# Editing a minibinder against a Synergistales cell division protein

The target is a cell division protein from Synergistales, or possibly one domain of it.

Target sequence: MKNPGSDHRAIVLGEQIFVDLWALLGFEGVVCEDPSSVGEILKTLLDGSVSLVVVEEGWFEKVPEFVRNRLSKMQKPVWVAFPGLKSSLG

Starting binder sequence: SDDDIEEIIRKLARILKHMIDRINGKESEYTDEEIIKDVKKLKKLKRKRIKDGIDRKLTRIARKIVRALFKPAKNGSSDALAEILREAIEAAED

Nothing here is measured in the laboratory: all structures and binding effects are computed predictions.

## L12→S/E33→N/L85→F/E93→I

What happens when these edits are spread over binder helices 1, 2 and 4? The variant ranks worse than the reference, the best design so far and for now the starting binder. It has no reliable pose. Of the replaced residues, only binder L85 has a firm role, lying against target W22, F27 and F82. That makes it a suspect, though this step cannot separate the edits.

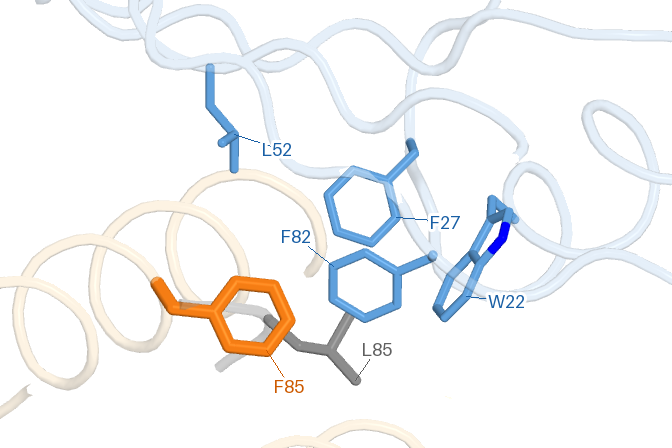
L85→F near target W22, F27, L52 and F82, with the variant laid onto the reference pose (old side chain gray, new one orange, target residues blue). Dashes in these pictures mark polar contacts in a single prediction; only those that persist from model to model count as bonds in the text.

## I23→P/K40→R/K43→R/D94→N

Can the binder take a proline in helix 1, arginines in helix 2 and a neutral last residue? The result is a predicted loss, with the binder's placement uncertain. In the reference, binder I23 meets target F82 and P83, K40 rests on target I17, and K43 forms a salt bridge with target D20. Arginine preserves the charge, while proline tends to disrupt helices and may be the more damaging change.

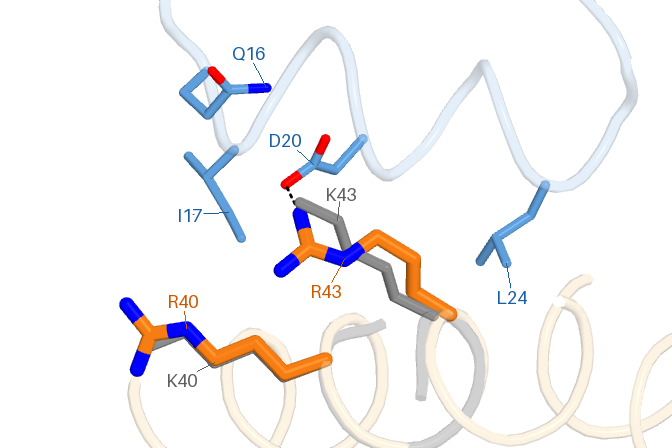
K43→R and K40→R beside target Q16, I17, D20 and L24.

## I36→L

Does exchanging isoleucine for its isomer matter in helix 2? This edit alone is expected to hurt, and no dependable complex emerges. Binder I36 touches target I17 and L85, linking a target helix with a loop. Leucine is similarly hydrophobic but branches farther from the backbone, which suggests that shape matters here.

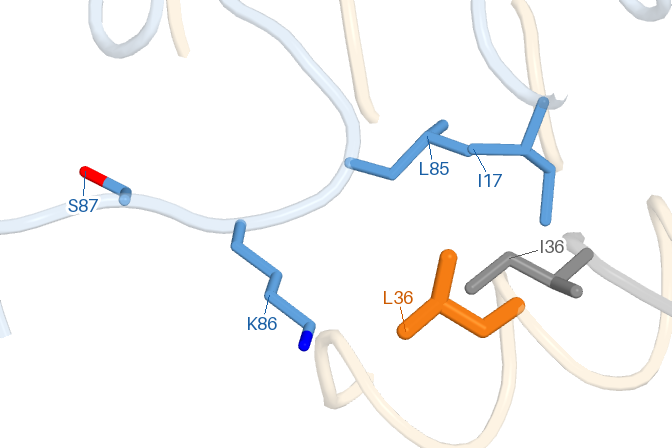
I36→L among target I17, L85, K86 and S87.

## I35→W/A88→D

How does a large ring in helix 2 fare alongside an acid in helix 4? The pair ranks about level with the reference and is not kept. Binder W35 retains the isoleucine's contact with target L85 and also reaches target I17 and L21. Binder R22 gains contact with target L85, but binder D32 and I36 stop packing against it. Position 88 stays marginal. The interface seems to trade contacts without a net benefit.

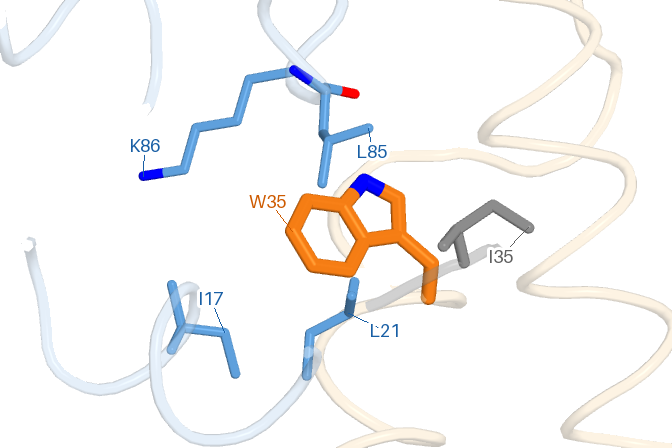
I35→W with target I17, L21, L85 and K86.

## L85→F

What does this helix 4 edit do by itself? The variant is predicted to bind more weakly, and its pose is unresolved. Phenylalanine might seem a natural partner for target W22, F27 and F82, the aromatic neighbors of binder L85, but its rigid ring may not fit the leucine's space. This edit could be enough to explain the first step's loss.

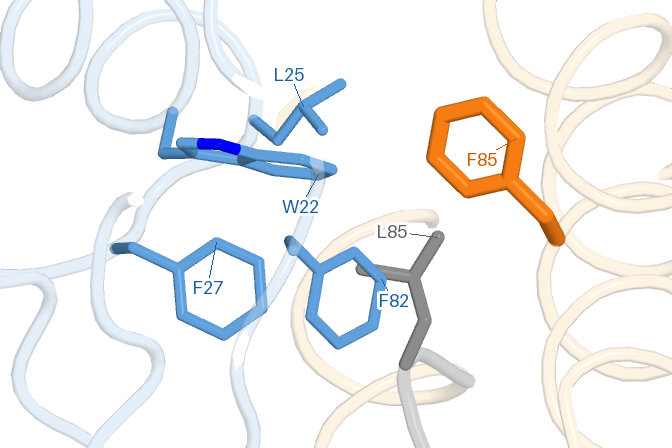
L85→F near target W22, L25, F27 and F82, with the variant laid onto the reference pose.

## R22→Q/L42→A/K46→W/A92→P

What follows from editing helix 1, helix 2 and the end of helix 4 together? The design ranks worse and lacks a trustworthy pose. In the reference, binder R22 and K46 hydrogen-bond to the backbone of target G84 and A23, respectively, and binder L42 covers target L24. Alanine offers less hydrophobic surface, tryptophan lacks lysine's flexible charged tip, and proline may distort helix 4. Any of these could contribute.

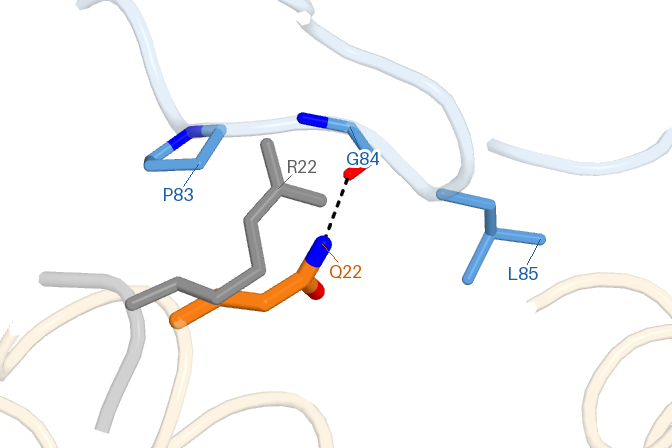
R22→Q next to target P83, G84 and L85.

## R22→Q/L85→K

And if that glutamine comes with a lysine in helix 4? Predicted binding is essentially unchanged, so the reference stays. Binder Q22 preserves the hydrogen bond to target G84 and adds contact with target P83. Binder K85 has no lasting contact with the target, and binder L16 and M19 lose target L25 and P83, respectively. The leucine's contacts thus look dispensable in this pairing, suggesting that phenylalanine's problem at 85 is its bulk or shape.

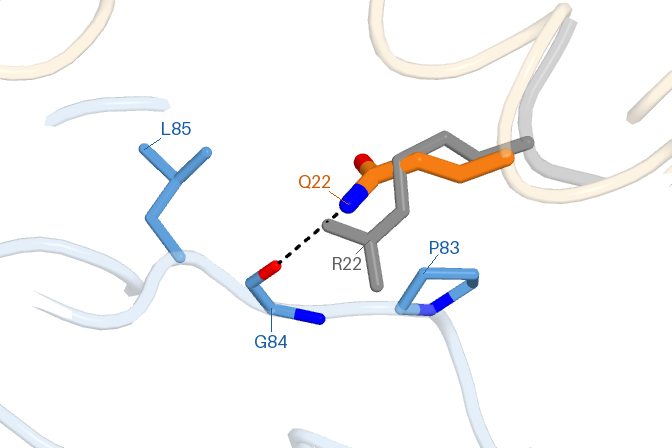
R22→Q alongside target P83, G84 and L85.

## R22→L/I36→H/V39→L/A91→S

Do leucines at 22 and 39 suit the binder, combined with histidine at 36 and serine at 91? They bring a predicted loss and no convincing pose. Leucine's side chain cannot make binder R22's hydrogen bond. Binder V39 sits among target I17, D20, L21 and L24, where extra bulk may crowd the fit. The already sensitive position 36 also changes, so the cause remains open.

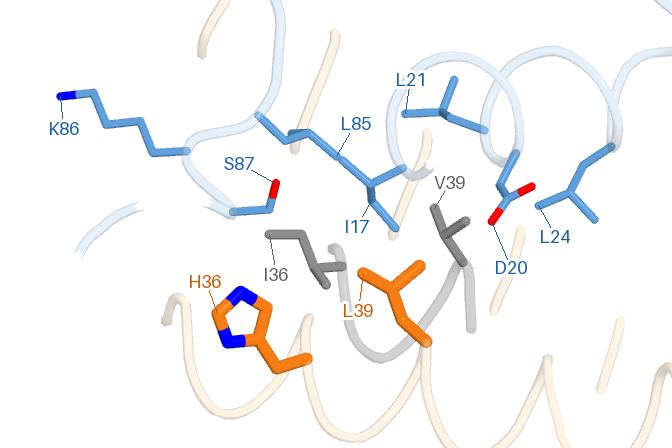
V39→L and I36→H near target I17, D20, L21, L24 and L85 to S87, with the variant laid onto the reference pose.

## E33→R/I36→Q/T59→A/L85→F

How do a charge reversal and a glutamine in helix 2 combine with edits in helices 3 and 4? The set is expected to hurt, and the binder finds no clear placement. Binder E33 and T59 have little contact to lose. Glutamine, however, puts a polar group where I36 meets hydrophobic target I17 and L85, and binder L85→F is already unfavorable alone. Little can be concluded about the arginine.

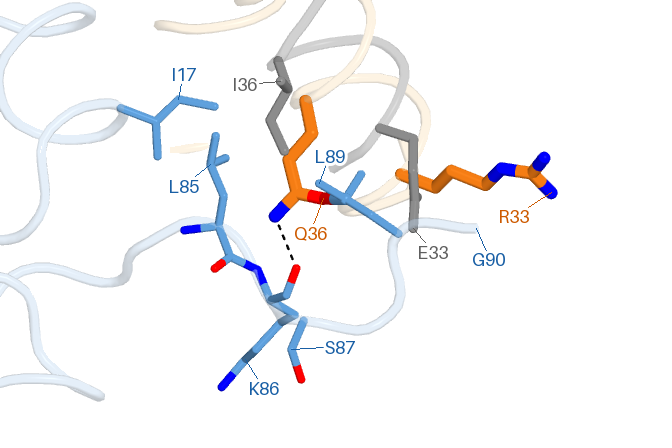
I36→Q and E33→R near target I17, L85, K86, S87, L89 and G90.

## R22→K/E33→D

What comes of shortening a side chain in each of helices 1 and 2 while keeping their charges? This pair gives a large predicted gain and becomes the reference. Binder K22 keeps the hydrogen bond to target G84 and also leans on target P83. Where E33 has no steady partner, binder D33 hydrogen-bonds to both the backbone and side chain of target S88. Binder M19 shifts from target P83 to W22. The shorter acid may help secure the target loop, although the edits share the credit.

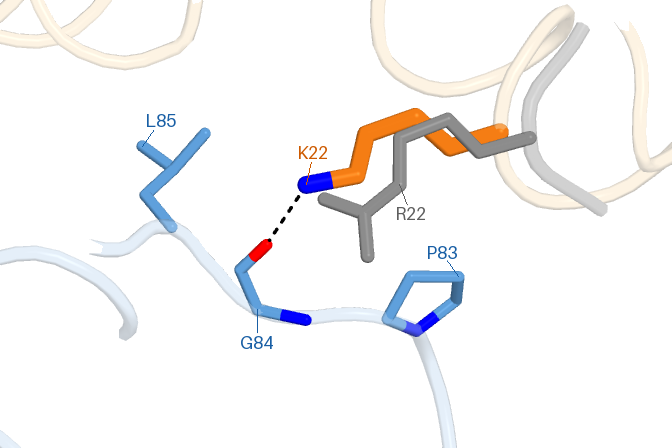
R22→K beside target P83, G84 and L85.

## M19→F/K22→M/D33→Q/F70→H

What if both new residues change again, along with positions 19 and 70? The variant ranks far worse, with no credible pose. Methionine lacks the amino group with which binder K22 can bond to target G84, and glutamine alters the reach and charge of D33, the partner of target S88. A rigid ring also replaces flexible binder M19 against target L21 and W22. Several parts of the interface may suffer at once.

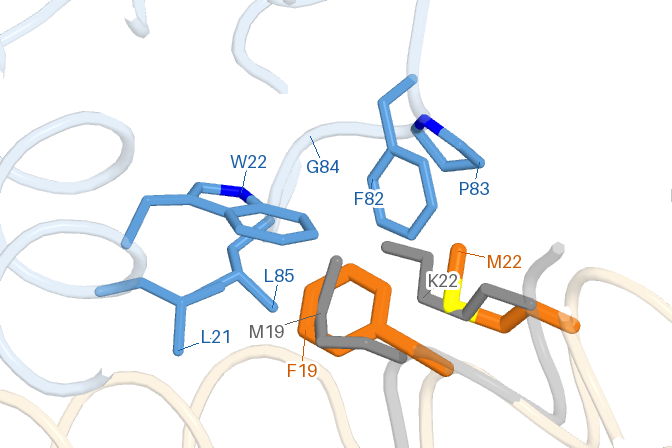
M19→F and K22→M near target L21, W22 and F82 to L85.

## L12→Y/K43→Y/L69→V/A73→F

Can the binder use tyrosines in helices 1 and 2, a valine in helix 3 and a phenylalanine in the following loop? The combination is predicted to bind more weakly. Binder Y12 touches target L24 and L25 and hydrogen-bonds to the L24 backbone. Binder Y43 contacts target D20 and L24 and bonds to the D20 backbone, but the salt bridge disappears. Binder K40 and I23 lose target I17 and P83, respectively, while V69 and F73 find no steady partner. The new contacts apparently fail to offset the losses.

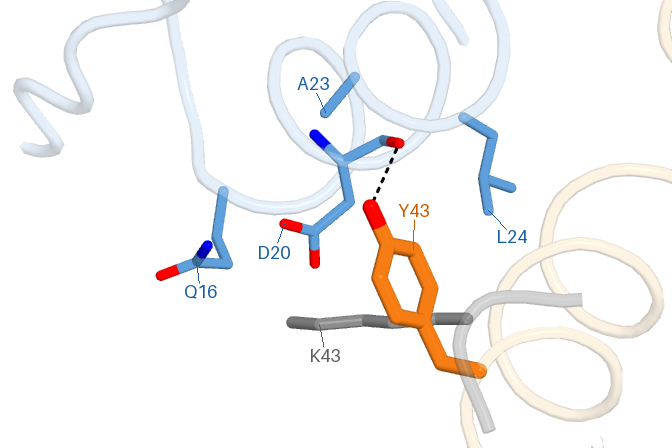
K43→Y with target Q16, D20, A23 and L24.

## A62→F/F70→Q

What is the effect of adding one ring to helix 3 and removing another? The design ranks worse. Binder F62 keeps the alanine's contact with target L25 and extends to G26, while neither residue at 70 holds a target contact. These contacts do not explain the loss.

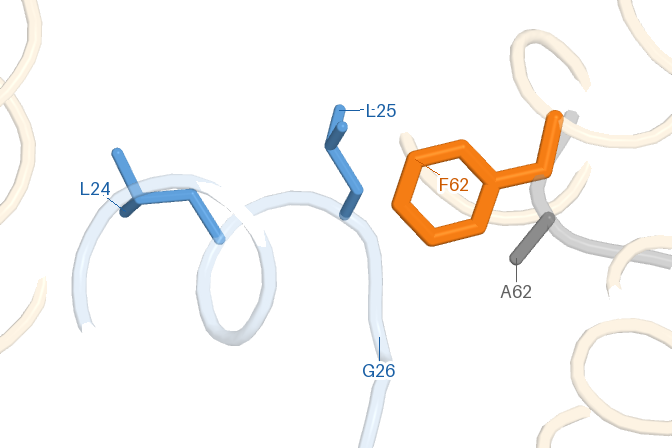
A62→F near target L24, L25 and G26, with the reference binder laid onto the new pose.

## I65→F

How does a ring fare by itself at position 65 of helix 3? It produces a predicted loss. Binder I65 only grazes target W22 and L25, and F65 makes no consistent contact. So small an interface change says little, though the ring might disturb the binder's own packing.

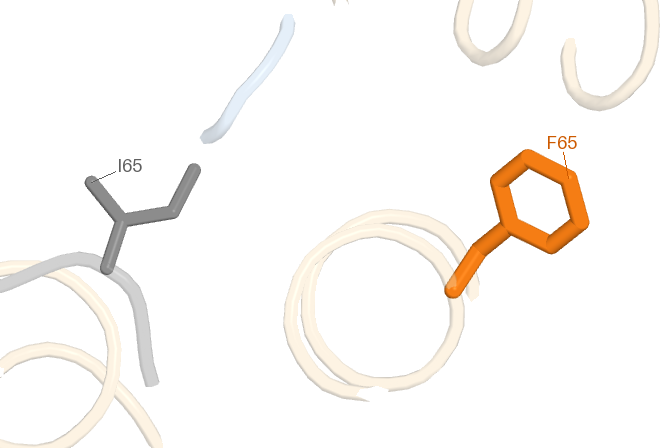
I65→F, with the reference binder laid onto the new pose and no target residue close enough to draw.

## I8→Y/I23→V/K51→A/F70→I

What do these edits in helix 1, a loop and helix 3 do together? They are expected to help, and all pass into the new reference. Binder Y8 adds a hydrogen bond to the backbone of target L24, and binder I70 reaches target H8 and S51; neither predecessor has a steady contact. Binder V23 retains target F82 and P83, while A51 stays out of contact. Binder M19 trades target W22 for F82 and L85. Engaging the edges of the site may account for the gain, but no edit is isolated.

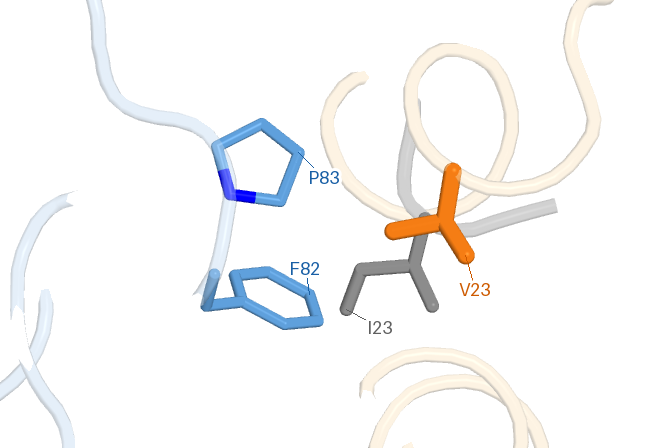
I23→V against target F82 and P83.

## Y8→R/L58→I

How does the binder respond to arginine early in helix 1 and isoleucine in helix 3? The pair ranks worse and is dropped. Binder R8 lacks the tyrosine's hydrogen bond to target L24. Binder I58 still touches target L25, but binder V66 loses target H8 and L52. Either the missing bond or a shift of helix 3 could be responsible.

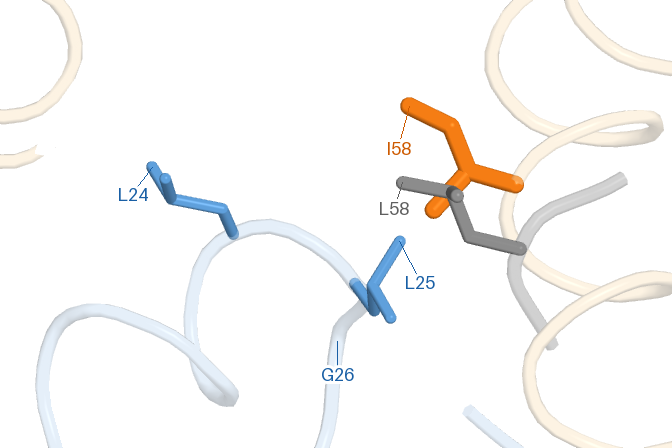
L58→I beside target L24, L25 and G26.

## H18→W

What does a larger ring do at position 18 of helix 1? This single edit yields a large predicted gain and is kept. Binder H18 only brushes target L85, whereas W18 packs against both target L21 and L85, plausibly filling a hydrophobic gap between helix and loop. Binder M19 gives up target L85 and gains W22 and L25. Binder Y8 loses its hydrogen bond to target L24, so that bond appears nonessential.

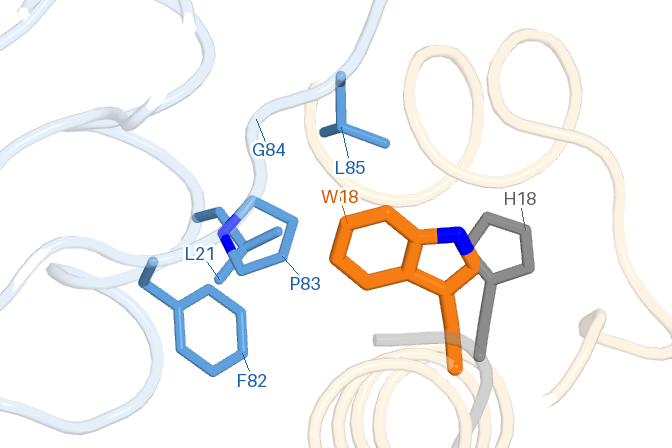
H18→W among target L21, F82, P83, G84 and L85.

## The resulting design

The best design carries I8→Y/H18→W/R22→K/I23→V/E33→D/K51→A/F70→I. It ranks far better than the starting binder, and its modelled interface is confident.

Final binder sequence: SDDDIEEYIRKLARILKWMIDKVNGKESEYTDDEIIKDVKKLKKLKRKRIADGIDRKLTRIARKIVRALIKPAKNGSSDALAEILREAIEAAED

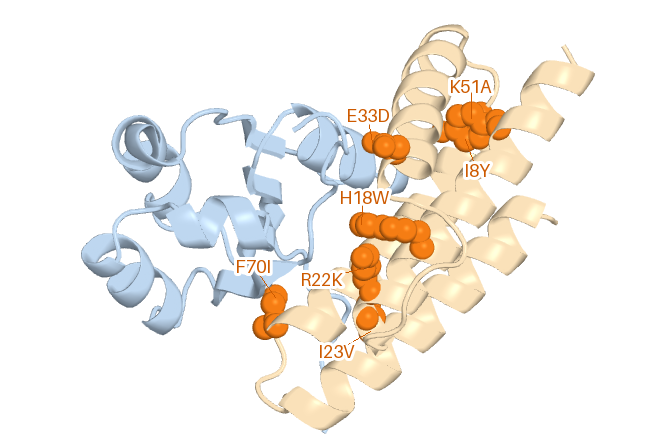
The whole final complex, with the target pale blue, the binder pale orange and side chains that differ from the start as orange spheres.

## What this target wants from a binder

The predictions favor hydrophobic coverage of the target helix from I17 to L25 and of nearby F82 and L85. The clearest single preference is tryptophan at binder position 18, spanning target L21 and L85. Around it, the model places flexible M19 and aliphatic I15, L16, V23, I35, I36, V39 and L42. On binder helix 3, L58, A62, I65, V66, L69 and I70 extend the coverage from target L25 and F27 to H8, L52 and V80.

At the rim, the predictions favor lysine at binder 22, beside target P83, together with aspartate at 33, bonded to target S88. The best design also keeps binder K43's salt bridge to target D20, and the hydrogen bonds from binder D32 and K46 to the backbone of target K86 and A23.

The predictions argue against leucine at binder 36 and phenylalanine at 65 or 85, each unfavorable alone. Helical prolines and the loss of the salt bridge also merit caution, though they occur only alongside other edits. A large ring is expected to help where it has a hydrophobic gap to fill, but extra contacts alone do not ensure a better rank.